The target was an AA1-like domain-containing protein from Penicillium.

Target sequence: MQFTTLLPALLSLGLANAATLAQPSTWQVTNWQIVSSGGTVYSFNITGAATANSPGFKTHCEGIVPNATACDDTNITAVVTEQTHPLWNVAVTHEWHIFPAGESEQTYWQSGSKNVSNTQNNFTITPTLFYGVA

Starting nanobody sequence: DVQLVESGGGLVQAGGSLRLSCAASGFTFSDYHMYWGRQAPGKGREWVSFISKDGSATAYASSVKGRFTISRDNAKNTLYLQMNNLKPEDTALYYCAKRRTPGTTSMTFSWGQGTQVTVSS

The predicted pose of the binder on its target:
């Protein structure tokens, strides 16, 4: 018997209903680097394919730990924090806006994270949190 | 040749303000994220602030957040650090920096010579 994997959906809207995500997407992180020398700087590229519920994105993220920092695409925000050595938590949030005809703007966020070492140049993030407001 | 030349340092009383400048040449400034770092006497170098290539994203070390403001003028090839409410612990040699090869697996930086900031109590 095959098991079907369902994306966990957590929806916080001004609406009455929760949304169900169809299939989990993964975000591809490449060129992950982190260097600690009197503070910590990170750099990576990230791509997320479009899904039924979210637009795709491709951007570069860089900054100083532990600040939340908008990536080159300002709809994408990275937060890198230290975990138990040698691990770092790489958290990424994707924000997008929908402008339905005759309705107010809707804003959505999708977030995921991964614990990685400084030796993992490439990895994936499976986004697990989904929010929205109208 | 890549050059980063810091200026605007000096002696200032605690609670005072300074504005640092970094003049950049020898590369296309608007293609690079920029950083400020500092080194206090007897200590290692630390990162202070970051600004994205188009200026739309910034970050700060927790010790300076709310007091320091990074900015850039891509038309003038100049990076700035506005430092307000200065404290004696901000005394350091301040450097601007850029990555040598952004978008690669190499995490190395070009640094300026630095400008001295001294905050008296």
């Amino acid at each position: 018997m095959q098991f079907t994997t369902l994306l966990p959906a957590l929806l916080s809207l001004g609406l009455a209903n929760a949304a169900t995500l169809a299939q989990p997407s993964t975000w591809q992180v490449t060129n992950w680097q982190i260097v600690s020398s009197g503070g910590t700087v990170y750099s990576f590229n990230i791509t997320g394919a479009a899904t039924a519920n979210s637009p795709g994105f491709k951007t570069h993220c860089e900054g100083i730990v532990p600040n939340a920092t908008a990536c080159d695409d300002t709809n994408i925000t990275a937060v890198v924090t230290e975990q138990t050595h040698p691990l770092w938590n790489v958290a990424v949030t994707h924000e997008w806006h929908i402008f339905p005809a005759g309705e107010s703007e809707q804003t959505y966020w999708q977030s995921g994270s991964k614990n990685v070492s400084n030796t993992q140049n490439n990895f994936t993030i499976t986004p697990t949190l989904f929010y929205g407001v109208a | 040749d890549v050059q980063l030349v810091e200026s605007g340092g000096g002696l200032v009383q605690a609670g005072g303000s300074l504005r640092l400048s970094c003049a950049a040449s020898g590369f296309t400034f608007s293609d690079y994220h920029m950083y400020w770092g500092r080194q206090a006497p007897g200590k290692g170098r630390e990162w202070v602030s970051f600004i994205s290539k188009d200026g739309s994203a910034t970050a700060y070390a927790s010790s300076v957040k709310g007091r320091f403001t990074i900015s850039r003028d891509n038309a003038k090839n100049t990076l700035y650090l506005q430092m307000n409410n200065l404290k004696p612990e901000d005394t350091a040699l301040y450097y601007c920096a850029k990555r040598r090869t952004p978008g690669t697996t190499s995490m190395t930086f070009s640094w300026g010579q630095g400008t001295q900031v001294t905050v008296s109590s």

All structures and binding changes here were computed, not measured.

For the first mutant, arginine 99 to asparagine, predicted binding to the target was lower. From the binder's CDR3 loop, Arg99 had formed a salt bridge with target Glu62 and hydrogen bonds with target Gln33 and Ser43. Short, neutral asparagine probably could not replace them, and the mutant had no reliable docked position.

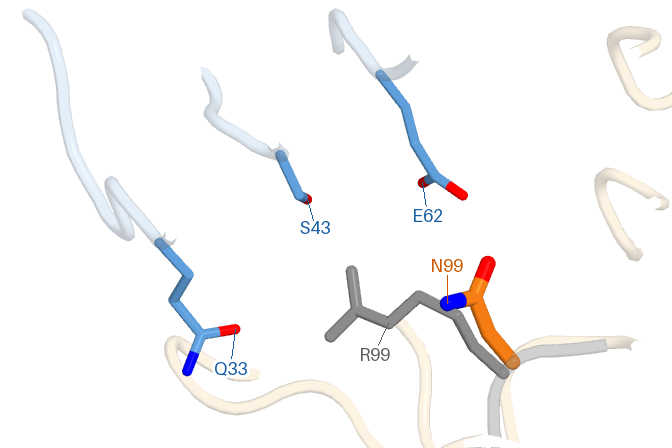
Arginine 99 (gray) to asparagine (orange), overlaid on the parent's pose, with target Gln33, Ser43 and Glu62 (blue). These views use one predicted model apiece and draw its polar contacts as dashes; the text goes by what most predictions agree on, which may be fewer bonds.

In our computational screen, arginine 99 to lysine was predicted to strengthen binding, and this mutant became the parent. Lysine kept the positive charge and the bonds to target Glu62 and Ser43, losing Gln33 but packing against Glu62. Elsewhere, the binder's framework gained hydrogen bonds to target Ser37, while its Lys53 lost a salt bridge to target Asp72.

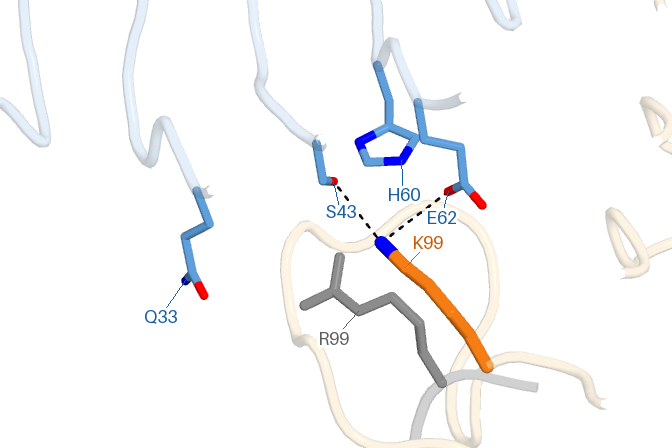
Arginine 99 to lysine, with target Gln33, Ser43, His60 and Glu62.

There was reason to expect that methionine 107 to leucine made binding weaker. In CDR3, Met107 had rested against target strand residues Gln33, Val41, Tyr42 and Ser43. Leucine kept these neighbors and added Ile34, but binder Trp47 and Lys99 each lost a hydrogen bond. Branched leucine may have fitted less comfortably than flexible methionine.

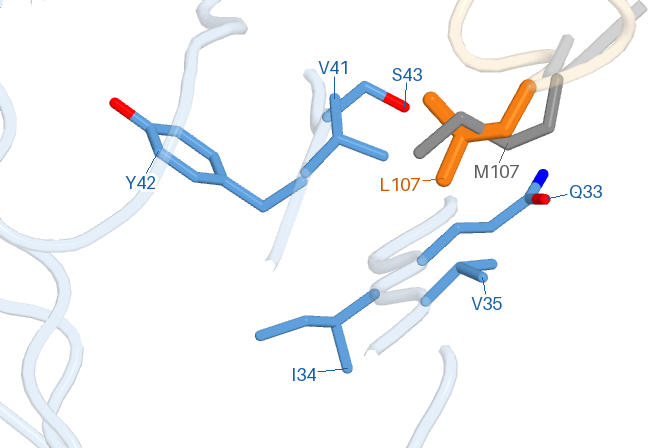
Methionine 107 to leucine, with target Gln33, Ile34, Val41, Tyr42 and Ser43.

With threonine 58 to alanine and glycine 103 to serine, the modelled binder held the target more firmly, and both substitutions were carried forward. Position 58, in CDR2, only grazed the target either way. In CDR3, glycine had made little contact, whereas serine packed against target His60 and hydrogen-bonded to both His60 and Asp72. Binder Lys53 also regained its salt bridge. The contacts pointed toward serine, but neither substitution was tested alone.

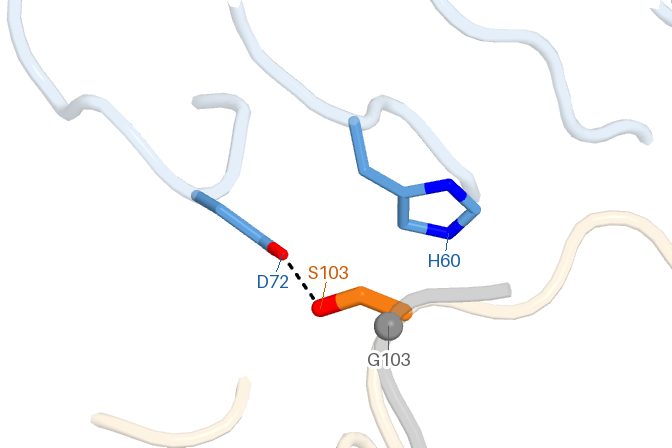
Glycine 103 to serine, with target His60 and Asp72.

For methionine 107 to leucine on this new parent, predicted affinity declined sharply. Leucine added contacts with target Ile34, Val35 and Ser43, while binder Trp47 traded backbone hydrogen bonds with target Ser37 and Gly39 for one with Gly38. Again, touching more residues did not mean a better fit.

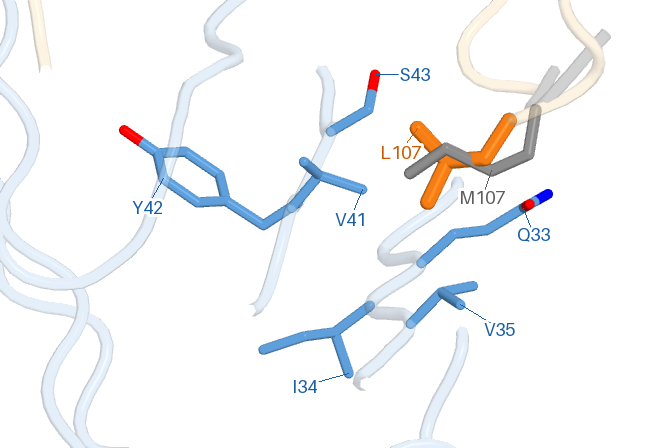
Methionine 107 to leucine, with target Gln33 through Val35 and Val41 through Ser43.

For serine 103 to arginine, computed binding probably persisted unchanged, so serine stayed. Arginine kept the backbone hydrogen bond and packing with target His60, and lay against Asp72 instead of hydrogen-bonding to it. The position seemed to have room for a long, flexible side chain.

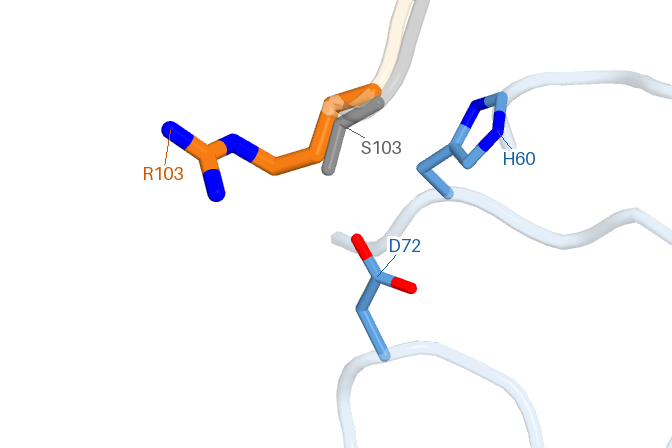
Serine 103 to arginine, with target His60 and Asp72.

For threonine 105 to tyrosine, predicted binding was lower. This CDR3 threonine had nestled against target Asn31, Ser43 and Phe44, with a backbone hydrogen bond to Ser43. Tyrosine made only a backbone hydrogen bond to target Gln33, suggesting that its ring was too bulky for the same spot.

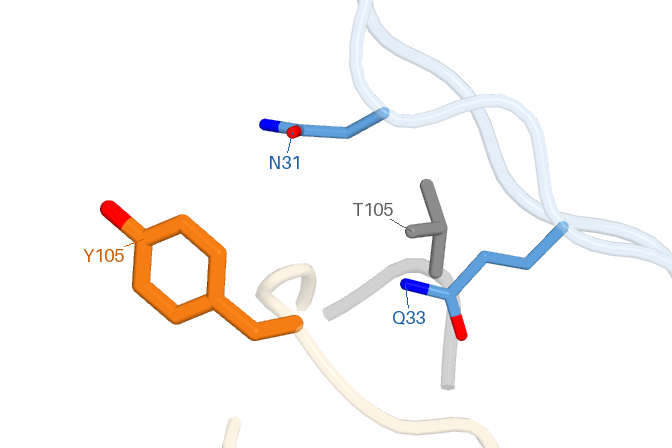
Threonine 105 to tyrosine, with the parent overlaid on the mutant's pose beside target Asn31 and Gln33.

Together, tyrosine 35 to threonine and alanine 59 to tryptophan were predicted to weaken binding greatly. Tyr35, in CDR1, had packed against target Val41 and hydrogen-bonded to Glu62, while Ala59, in CDR2, sat against target Ile64 and Asn67. The mutant gave no trustworthy complex. Losing the tyrosine, crowding the alanine's site, or both could have been responsible.

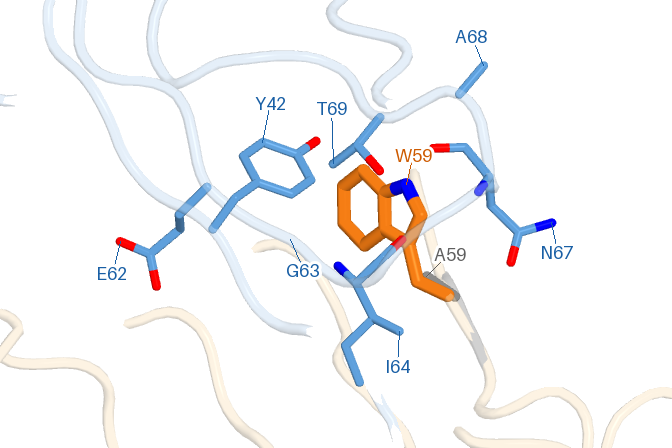
Alanine 59 to tryptophan, overlaid on the parent's pose, with target residues including Ile64 and Asn67.

There was reason to expect that methionine 107 to arginine made binding much weaker. Methionine had lain against target Gln33, Val41 and Tyr42, and the mutant could not be placed with confidence. Burying a charge against this partly hydrophobic patch was probably costly.

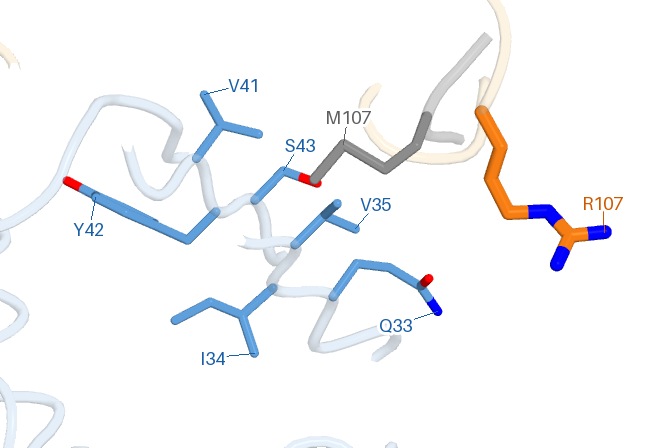
Methionine 107 to arginine, overlaid on the parent's pose, with target residues including Gln33, Val41 and Tyr42.

With alanine 57 to isoleucine, the modelled binder held the target about as firmly, and the parent was kept. This CDR2 position shifted its contact from target Thr69 to Ala70, as did binder Phe50, while binder His33 lost its hydrogen bond to target Asp72. Extra bulk seemed to rearrange the packing without improving it.

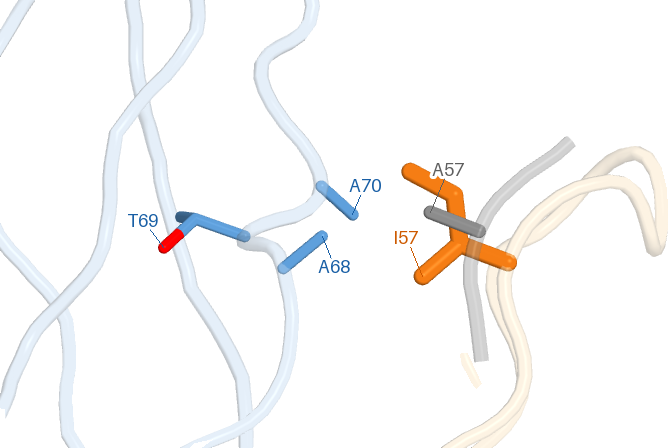
Alanine 57 to isoleucine, with target Ala68, Thr69 and Ala70.

For lysine 99 to arginine, predicted affinity improved, making this mutant the parent. Arginine kept the salt bridge to target Glu62 and restored a hydrogen bond to Ser43, which lysine had lost when Ala58 and Ser103 arrived. Binder Lys65 gained a hydrogen bond to target Asn67, and binder Trp47 shifted its backbone pairing to target Gly38. Since lysine had been favored earlier, the better positive residue apparently depended on the surrounding sequence.

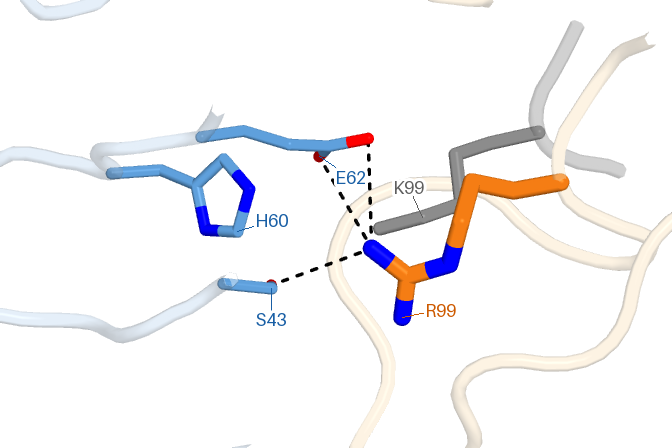
Lysine 99 to arginine, with target Ser43, His60 and Glu62.

For lysine 53 to asparagine, binding was expected to deteriorate severely. Lys53, in CDR2, had formed a salt bridge with target Asp72, and no convincing complex emerged without it. Asparagine presumably lacked both the charge and the reach.

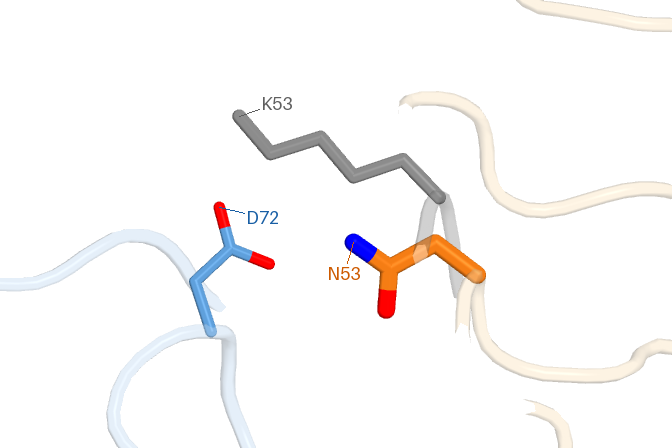
Lysine 53 to asparagine, with target Asp72.

For alanine 57 to aspartate with serine 103 to histidine, predicted binding was much lower. Aspartate kept the packing against target Ala70, hydrogen-bonded to its backbone and also touched Thr69, while histidine lay against target His60 as serine had. Binder Met107 lost contact with target Val35, but the contacts did not explain so large a drop, and neither substitution could be singled out.

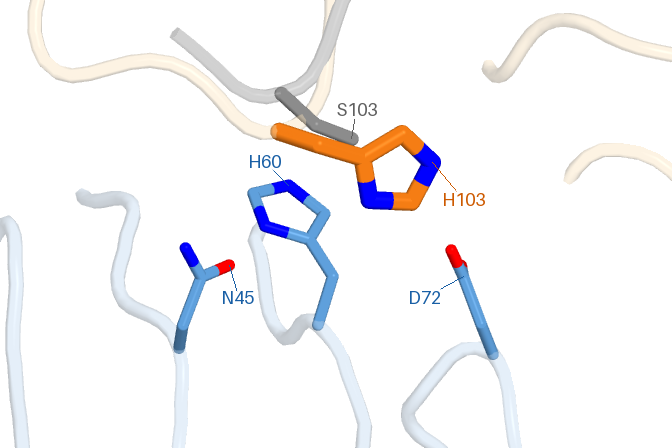
Serine 103 to histidine, with target Asn45, His60 and Asp72.

In our screen, arginine 99 to phenylalanine was predicted to weaken binding drastically. The nonpolar ring could offer neither the salt bridge to target Glu62 nor the hydrogen bond to Ser43, and the binder's placement became uncertain. As with asparagine, the likely problem was the missing charge.

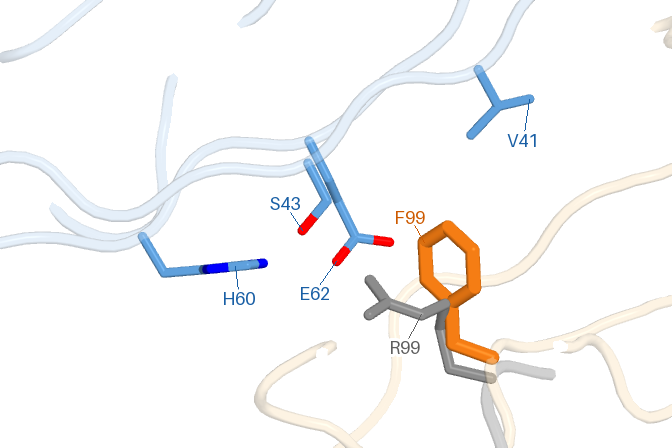
Arginine 99 to phenylalanine, with target Val41, Ser43, His60 and Glu62.

There was reason to expect that tyrosine 35 to leucine made binding far weaker. Tyrosine had packed against target Val41 and Glu62 while hydrogen-bonding to the latter, and leucine yielded no dependable binding geometry. Hydrophobicity alone seemed insufficient without the ring, the hydroxyl or both.

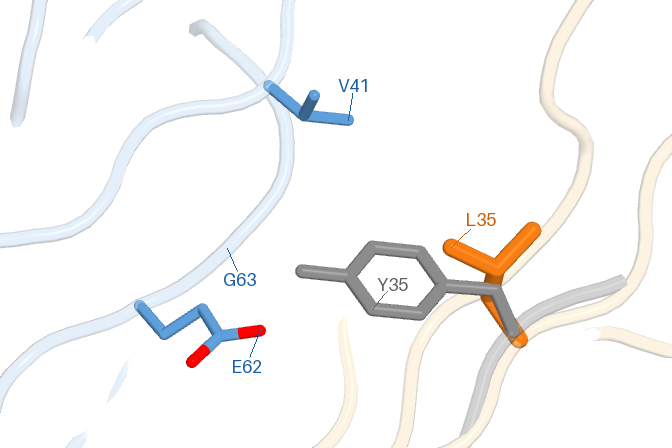
Tyrosine 35 to leucine, overlaid on the parent's pose, with target Val41, Glu62 and Gly63.

The best design combined threonine 58 to alanine and glycine 103 to serine, with arginine back at position 99. It ranked far above the start in predicted binding, and its interface was modelled with confidence.

Its sequence: DVQLVESGGGLVQAGGSLRLSCAASGFTFSDYHMYWGRQAPGKGREWVSFISKDGSAAAYASSVKGRFTISRDNAKNTLYLQMNNLKPEDTALYYCAKRRTPSTTSMTFSWGQGTQVTVSS

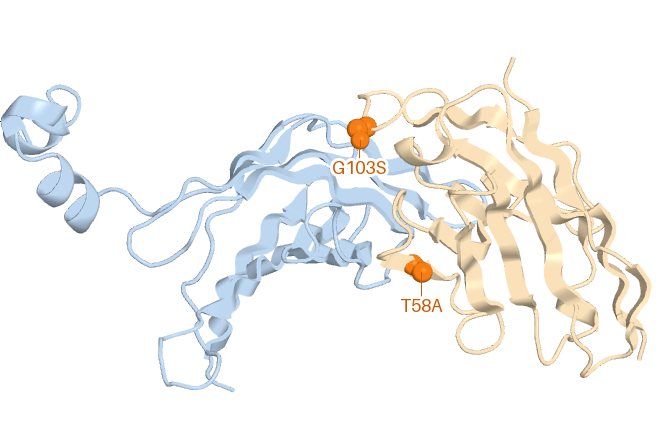
The final complex, with the target pale blue, the binder pale orange and the side chains that differ from the start as orange spheres.

Overall, the predictions favored a binder that met the target's acidic residues with positive charges: arginine or lysine at 99 for target Glu62, with arginine ahead in the final sequence, and lysine at 53 for target Asp72. They also favored tyrosine at 35, which both packed and hydrogen-bonded, flexible methionine at 107 against the target's strands, and compact threonine at 105. Around these, binder His33, Trp47 and Phe50 made contacts that were never tested by substitution.

Binder Ala58 and Ser103 were favored as a pair, while isoleucine at 57 or arginine at 103 was merely tolerated. The predictions argued against neutral replacements at 53 or 99, leucine at 35, leucine or arginine at 107, and tyrosine at 105, as well as against pairing Thr35 with Trp59 or Asp57 with His103 in the binder.